# Editing a minibinder against a Planctomycetota methyltransferase

The target is a methyltransferase from Planctomycetota.

Target sequence: MESLSVQSVLEVGVGDGRRSLAMLHALTHKGHSTPIHYIAIDEFELGGNALSLRDFHKQLREYPAKAHLVPMAIDAGLDRVVRTYGQVDLILWSAEQPPTPAQHSALARLSKSHTVVFAQENGRWSETLPGLAAGKRAA

Starting binder sequence: MKEEEEEEELKKLKKRLIKLLELIDKFEENYGGSPEAIANLFAIILEIIKNIYKRKKERAEKKKKK

Structure prediction before any mutation:
């Protein structure tokens, strides 16, 4: 059953977690009959993030979503998500470095035909098309 | 003509999503990240994404007819 709404989200890089919690509040606000899946890739304290894995997990418990925390480096984390959770509806990339070509390939494998992918670079967001590295010249 | 206008509308929706994401970032940096304000912005984002999904499905169905 394909939904016309966001039911699964991958966030790469969680920072202090405020955006993640606000997003979960919005995702779970209306009460869905199907569980919302939130997947996060961040090394947390192992990568020097002030937000620890334990603290973030406690905060997520306040929302009726299925949280899947992947406390790994990005490449290993993306492999884990592809193999364990499959494809998602929305991808937010806010890690400090933009996706590499190999990471773009992983994002394509994580994407459904309707998946929207946004990546942050130098404080600016832009849409990233999964599996399309070159952009507009593909006509 | 009409397909080009539909494609332009899709681009406008995506640009609006980008602006909302950037506004959320500014709220997190400048105002201490009011959770309610940011959640309201995400509710708008989710509705726009739902609209994008609907438009993509309708465009795919129109292309099958042609």
């Amino acid at each position: 059953m394909e939904s016309l709404s966001v039911q699964s989200v991958l966030e790469v890089g969680v920072g202090d977690g405020r955006r993640s919690l606000a997003m979960l509040h919005a995702l779970t606000h209306k009460g869905h009959s199907t569980p919302i899946h939130y997947i996060a890739i961040d090394e947390f304290e192992l990568g020097g993030n002030a937000l620890s894995l334990r603290d973030f997990h406690k905060q997520l418990r306040e929302y009726p979503a299925k949280a899947h925390l992947v406390p790994m480096a990005i490449d290993a984390g993306l492999d884990r998500v592809v193999r364990t959770y499959g494809q998602v509806d929305l991808i937010l990339w806010s890690a400090e470095q933009p996706p590499t070509p190999a990471q773009h390939s992983a994002l394509a494998r994580l994407s459904k035909s309707h998946t929207v992918v946004f990546a942050q670079e130098n404080g600016r967001w832009s849409e990233t098309l999964p599996g399309l590295a070159a952009g507009k010249r593909a006509a | 003509m009409k397909e080009e206008e539909e494609e332009e509308e899709l681009k406008k929706l995506k640009k609006r999503l980008i602006k909302l994401l950037e506004l959320i970032d500014k709220f997190e940096e400048n105002y201490g990240g009011s959770p309610e304000a940011i959640a309201n912005l995400f509710a708008i984002i989710l509705e726009i994404i739902k609209n994008i999904y609907k438009r993509k499905k309708e465009r795919a169905e129109k292309k099958k007819k042609k």

All structures and binding outcomes here are computed predictions, and none has been measured in an experiment.

## K14I

Problem: Does K14I leave the binder's predicted affinity intact?

Solution: Predicted affinity actually increases, and the edit is kept. In binder helix 1, K14 forms a salt bridge with target E127. I14 gives that up but still touches E127 and also reaches target F118. Covering this aromatic ring seems to be worth more than the charge pair.

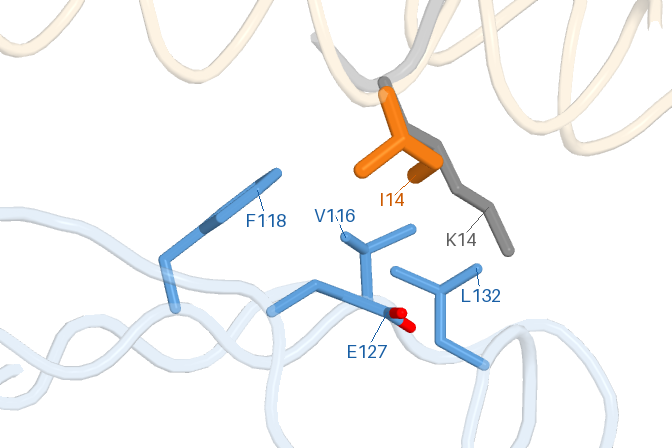
K14I near target V116, F118 and E127, with the old side chain gray, the new one orange and target residues blue. Each close-up shows one of several predicted models, with close polar atoms joined by dashes; the text follows the consensus of the predictions, so the two can differ.

## L21R, A43D and K57E

Problem: Do L21R, A43D and K57E reduce the binder's predicted hold on the target?

Solution: Yes, the predicted hold is greatly reduced, and the variant is dropped. Beforehand, binder L21 lies against target F118 and W125, while in helix 2, A43 grazes target A26 and K57 meets target L4. The variant cannot be placed reliably. New charges against nonpolar surfaces are a plausible cause, but no single edit can be blamed.

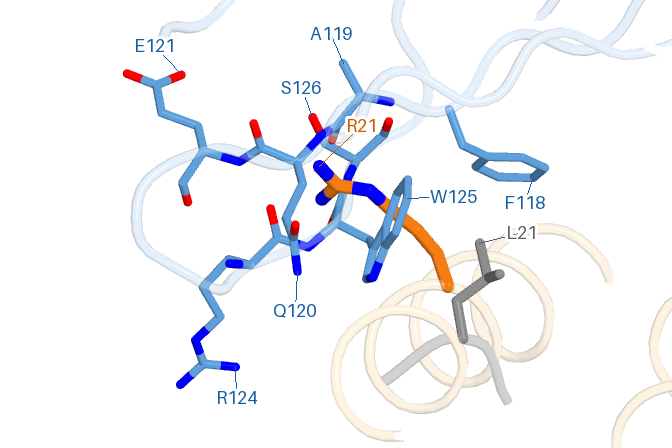
L21R laid onto the earlier design's pose, near target F118, Q120 and W125.

## E22F

Problem: Is the E22F variant expected to bind less well than the best design so far?

Solution: Yes, weaker binding is expected, so E22 stays. This helix 1 glutamate pairs with target R124, rests on target W125 and hydrogen-bonds to its backbone. F22 only brushes target G123 and W125, apparently too little to repay the lost polar bonds.

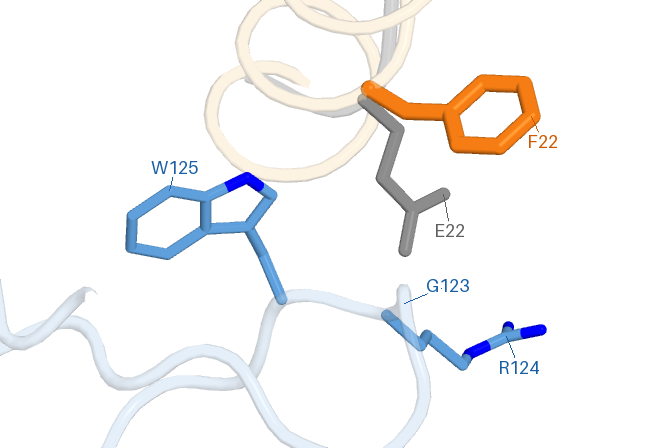
E22F beside target G123, R124 and W125.

## P35I and A43L

Problem: Would P35I and A43L make any difference to predicted binding?

Solution: Yes, predicted binding is stronger, and both edits carry forward. In helix 2, P35 and A43 only skim target A22 and A26, respectively. Now I35 sits against target L21 and A22, and L43 against target A26 and H29. Larger nonpolar side chains probably fill gaps along this target helix, though their separate contributions are unknown.

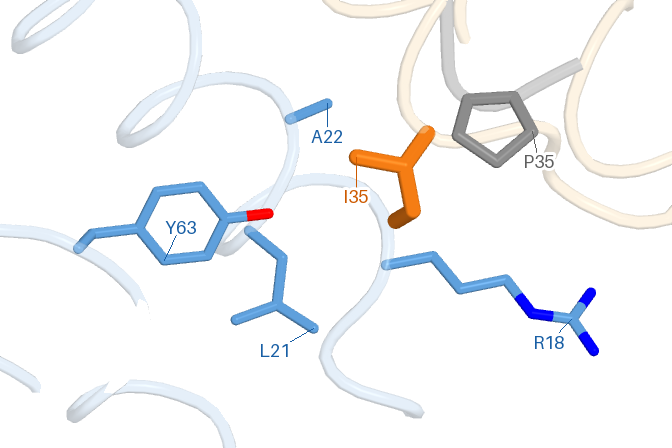
P35I beside target R18, L21, A22 and Y63.

## I35M

Problem: Is predicted affinity preserved after I35M?

Solution: Yes, predicted affinity is about the same, and I35 stays. Both side chains contact target L21 and A22, suggesting that this spot accepts either a branched or a flexible nonpolar group.

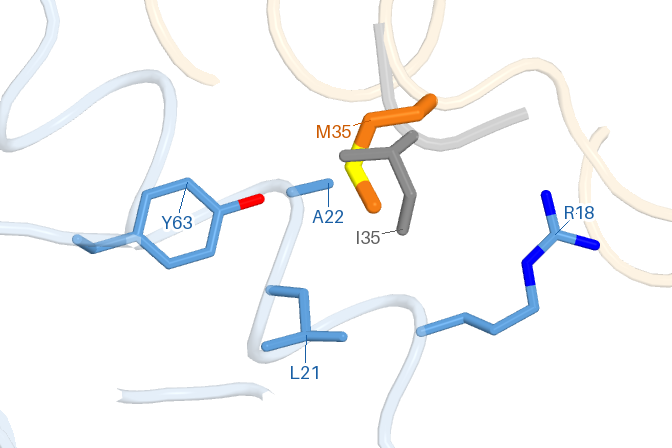
I35M near target L21 and A22.

## L17D and F42Y

Problem: Do L17D and F42Y loosen the binder's modelled grip?

Solution: Yes, the modelled grip is far weaker, and neither edit is kept. L17 in helix 1 normally touches target F118, and F42 in helix 2 lies on target R19, A22 and M23. No dependable bound arrangement emerges for the variant. Burying a carboxylate or an added hydroxyl could be costly, but the two effects cannot be separated.

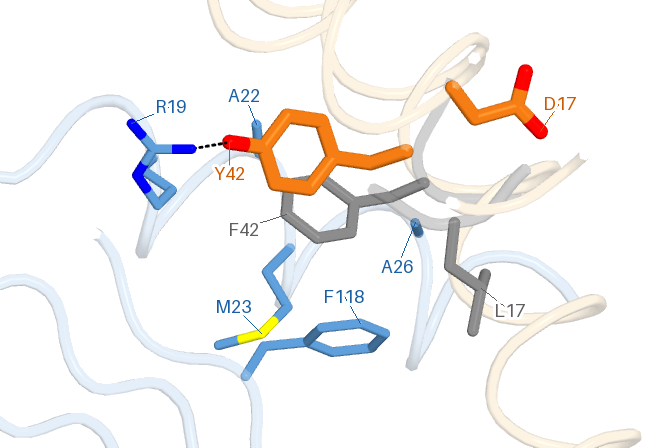
F42Y and L17D with target R19, A22, M23 and F118.

## I49V

Problem: Is the I49V variant expected to bind less well than the best design so far?

Solution: Yes, weaker binding is expected, and the edit is set aside. I49 in helix 2 spans target V6 and L90, whereas the shorter valine reaches only V6. Elsewhere, binder I52 and Y53 gain target V116, but binder E22 stops resting on target W125, and binder E28 nears the like-charged target D16. Losing L90 may well contribute.

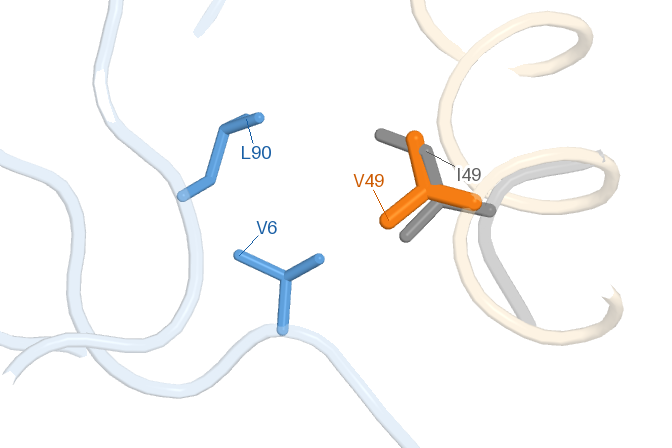
I49V with target V6 and L90.

## L46F and Y53F

Problem: Would L46F and Y53F change how strongly the binder is predicted to bind?

Solution: Yes, it is predicted to bind more strongly, and both helix 2 edits are adopted. F46 retains target V6, A26 and L27 and adds M23. F53 loses the hydrogen bond to the backbone of target D89 but touches that residue, along with target L4, S5, V6 and H114. Fuller nonpolar packing may explain the gain, though neither edit is tested alone.

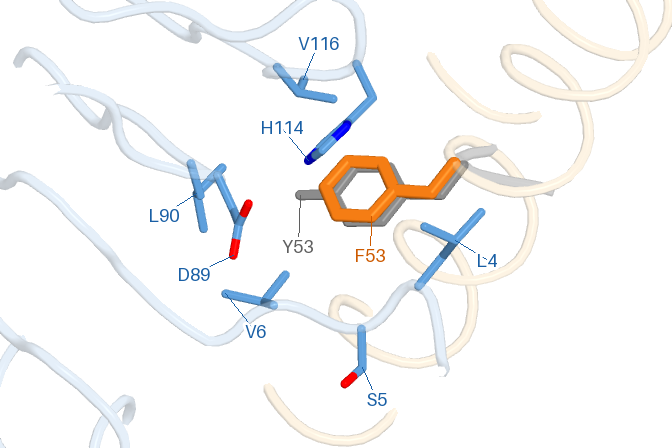
Y53F among target L4, S5, V6, D89 and H114.

## L21Y

Problem: Does L21Y leave the computed affinity intact?

Solution: No, computed affinity drops, so binder L21 remains. Tyrosine keeps target F118 and W125 and adds L92, while binder D25 and E28 gain contacts, including with target R19. However, binder I14 loses target F118, and binder E22 loses its packing and hydrogen bond with target W125. The larger ring seems to unsettle its helix 1 neighbors.

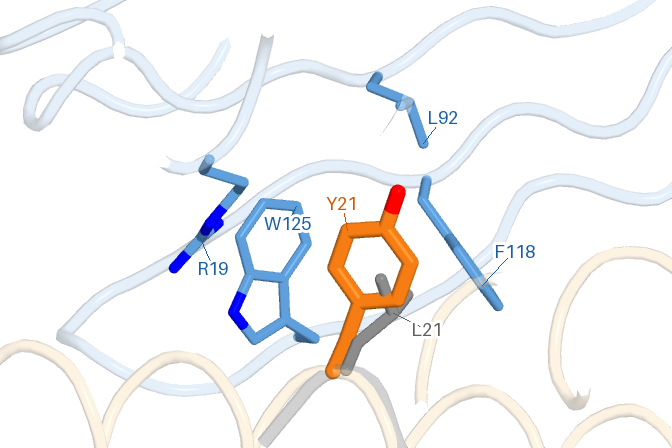
L21Y among target R19, L92, F118 and W125.

## I18Y, E28S and F42Q

Problem: Do I18Y, E28S and F42Q reduce how well the binder is predicted to hold on?

Solution: Yes, the predicted hold falls sharply, and the variant is discarded. Before the edits, I18 in helix 1 covers target F118, W125 and S126, E28 grazes target R18 and R19, and F42 rests on target R19, A22 and M23. Afterward, the binder's placement is uncertain. Crowding at position 18 or losing the ring at 42 could be responsible.

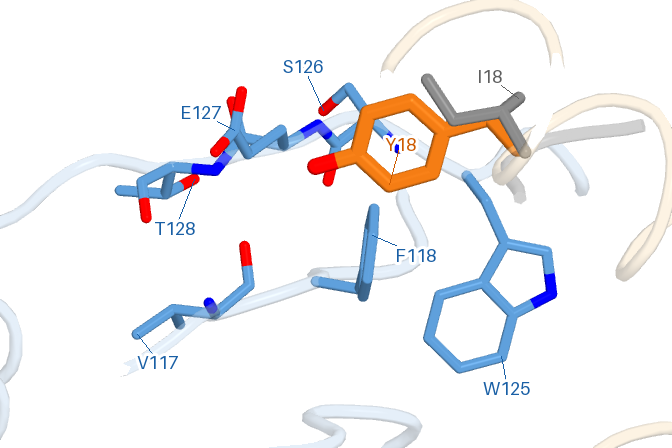
I18Y laid onto the earlier design's pose, near target F118, W125 and S126.

## E6I, E22Y and I49L

Problem: Is weaker binding predicted with E6I, E22Y and I49L?

Solution: No, better binding is predicted, and all three edits carry forward. L49 keeps target V6 and L90 and adds V116, while binder K56 gains a hydrogen bond to the backbone of target T115. Position 6 in helix 1 has no lasting target contact either way. Y22 loses the backbone bond to target W125 and only brushes it, much as F22 does. The contacts point toward I49L, but no variant isolates it.

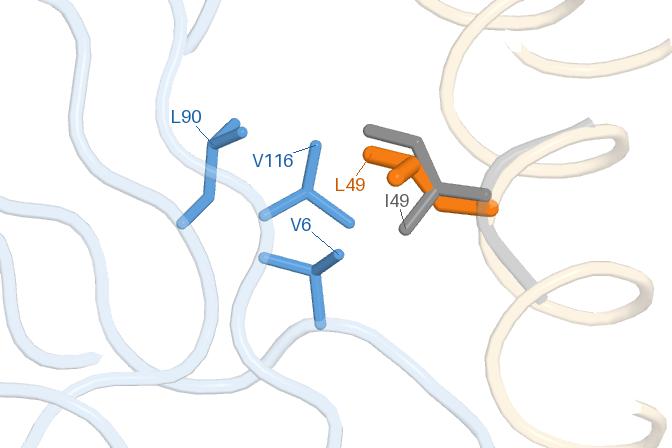
I49L with target V6, L90 and V116.

## E28L

Problem: Would E28L be expected to bind any differently from the best design so far?

Solution: No, expected binding is essentially unchanged, and E28 stays. The helix 1 glutamate just grazes target R19. L28 lies against target R18 and R19, its backbone hydrogen-bonds to R18, and binder D25 gains a salt bridge with R19. The contacts do not explain why these additions bring no benefit.

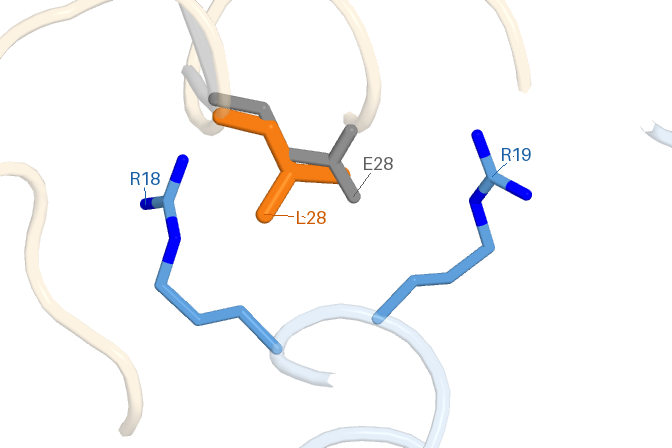
E28L beside target R18 and R19.

## L21Y alongside I6, Y22 and L49

Problem: With I6, Y22 and L49 now in the binder, does L21Y leave predicted affinity intact?

Solution: No, predicted affinity drops steeply, and leucine is retained. Binder L21 sits on target F118 and W125, while the tyrosine variant has no trustworthy placement. With tyrosine faring worse in both backgrounds, the site probably has limited room for a large, polar-tipped ring.

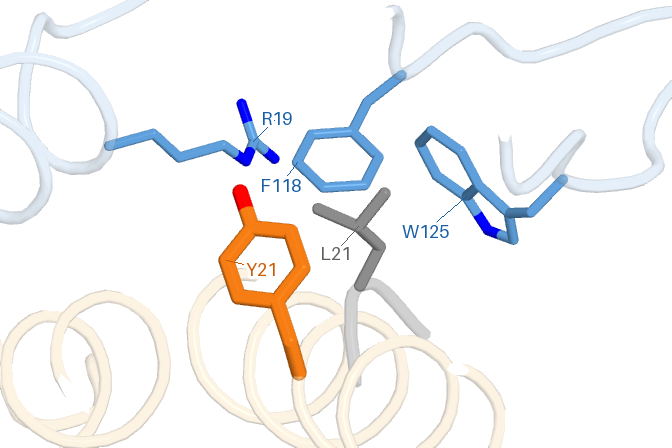
L21Y near target R19, F118 and W125.

## I52T

Problem: Does I52T weaken the binder's modelled hold on the target?

Solution: No, the modelled hold becomes firmer, and T52 is kept. Either residue at this helix 2 position only skims target V116. Nearby, however, binder F53 and K56 now lie against V116, and K56 trades its bond to the backbone of target T115 for a salt bridge with target E127. The smaller threonine may let these neighbors settle closer.

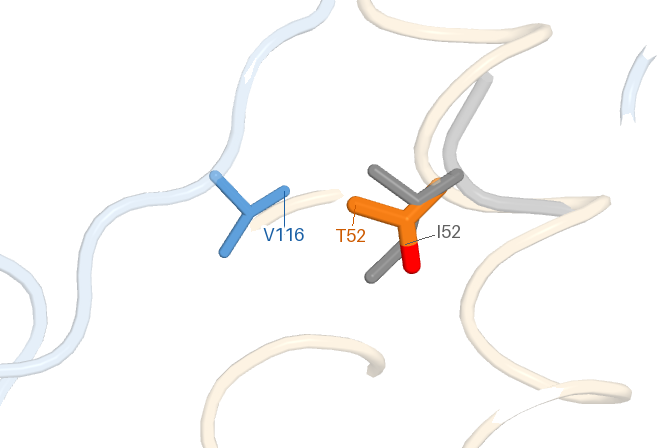
I52T beside target V116.

## F46R and K50S

Problem: Is poorer binding expected from F46R and K50S than from the best design so far?

Solution: Yes, weaker binding is expected, and both edits are dropped. R46 keeps target L27 and hydrogen-bonds to the backbone of target A26, but loses the ring's contacts with target V6 and M23. K50 rests on target S5, whereas S50 scarcely reaches target L4. Lost packing is the likely cost, and either edit may contribute.

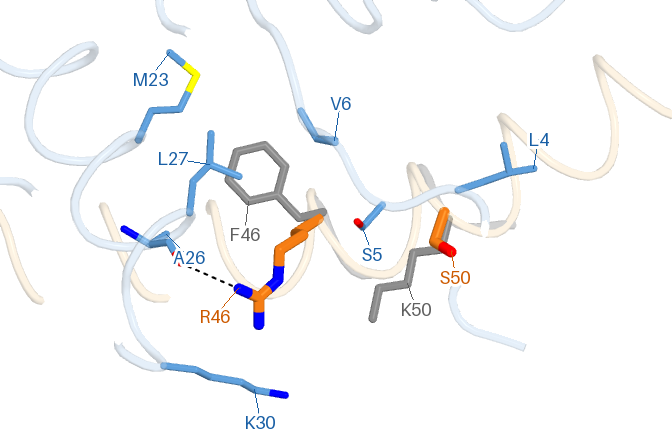
F46R and K50S with target L4, S5, V6, M23, A26 and L27.

## A37S

Problem: Would A37S alter the predicted strength of binding?

Solution: No, predicted binding is much the same, and A37 remains. Neither side chain at this helix 2 position steadily contacts the target, so the added hydroxyl presumably has nothing to engage.

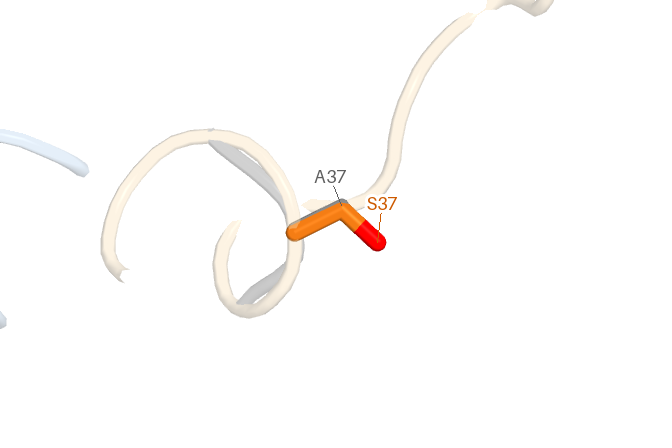
A37S, with no target residue close enough to draw.

## K57I

Problem: Does the binder keep its predicted affinity after K57I?

Solution: Yes, predicted affinity is essentially intact, and K57 stays. The lysine touches target L4 and H114 and hydrogen-bonds to the backbone of target S3. Isoleucine keeps only H114, suggesting that the contacts near the start of the target chain add little.

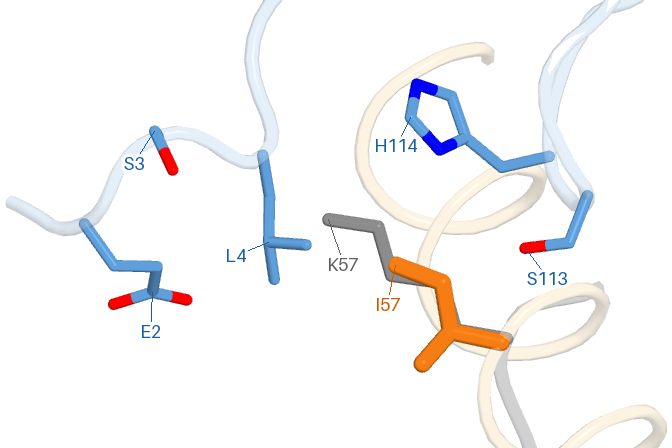
K57I near target S3, L4 and H114.

## K65A

Problem: Does K65A reduce the binder's computed hold?

Solution: No, the computed hold is about the same, and K65 is retained. At the far end of helix 2, neither lysine nor alanine has a persistent target partner, which probably explains the indifference.

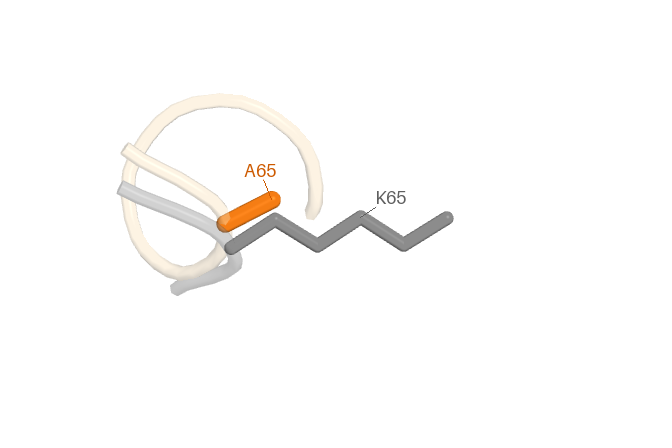
K65A, with no target residue near enough to show.

## K15R

Problem: Is the K15R variant predicted to bind less well than the best design so far?

Solution: No, comparable binding is predicted, and K15 stays. The edit preserves a positive charge at a helix 1 position where neither residue consistently meets the target.

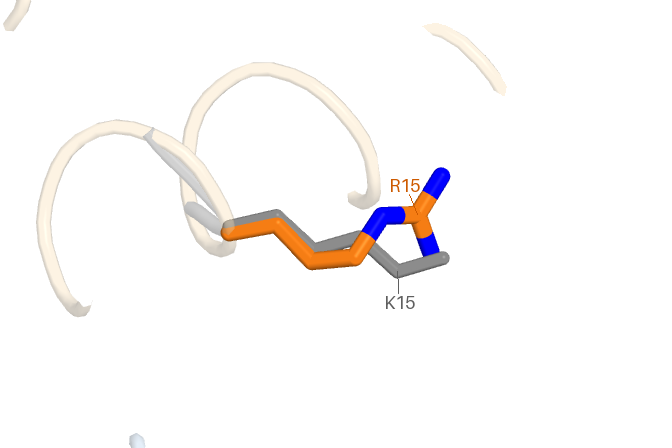
K15R, with no target residue within drawing range.

## What this target wants from a binder

The best design overall carries E6I, K14I, E22Y, P35I, A43L, L46F, I49L, I52T and Y53F. It is predicted to bind far better than the starting design, and its interface is modelled with confidence.

Final binder sequence: MKEEEIEEELKKLIKRLIKLLYLIDKFEENYGGSIEAIANLFLIIFEILKNTFKRKKERAEKKKKK

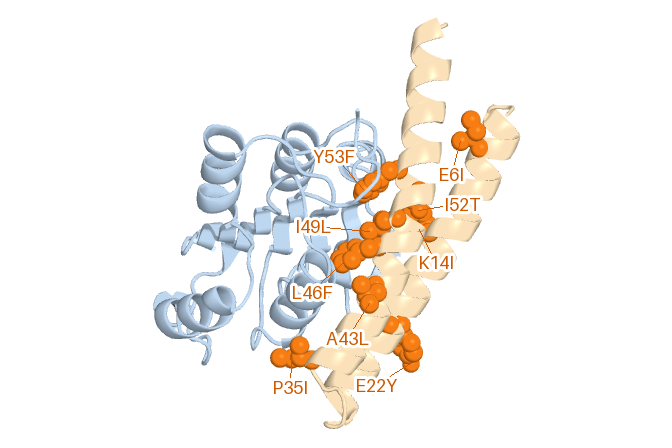
The final complex, with the target pale blue, the binder pale orange and side chains that differ from the start as orange spheres.

On binder helix 1, the predictions favor aliphatic side chains at I14, L17, I18 and L21, gathered over the target strands that carry F118 and W125. Beside them, binder D25 supplies hydrogen bonds to target Q120 and W125.

On helix 2, they favor nonpolar residues along the target helix from L21 to L27: isoleucine or methionine at binder position 35, together with I38, A39, F42, L43 and F46. Farther along, binder L49 and F53 cover target V6 and V116, with L49 also reaching target L90. Threonine is preferred to isoleucine at 52, where it accompanies a salt bridge from binder K56 to target E127. The single edits at binder positions 15, 28, 37, 57 and 65 make little difference.

The predictions disfavor tyrosine at binder position 21, valine at 49, and phenylalanine in place of glutamate at 22. They also caution against charged or polar replacements at 17, 18, 21, 42, 43 and 46, although that evidence comes mostly from combined edits.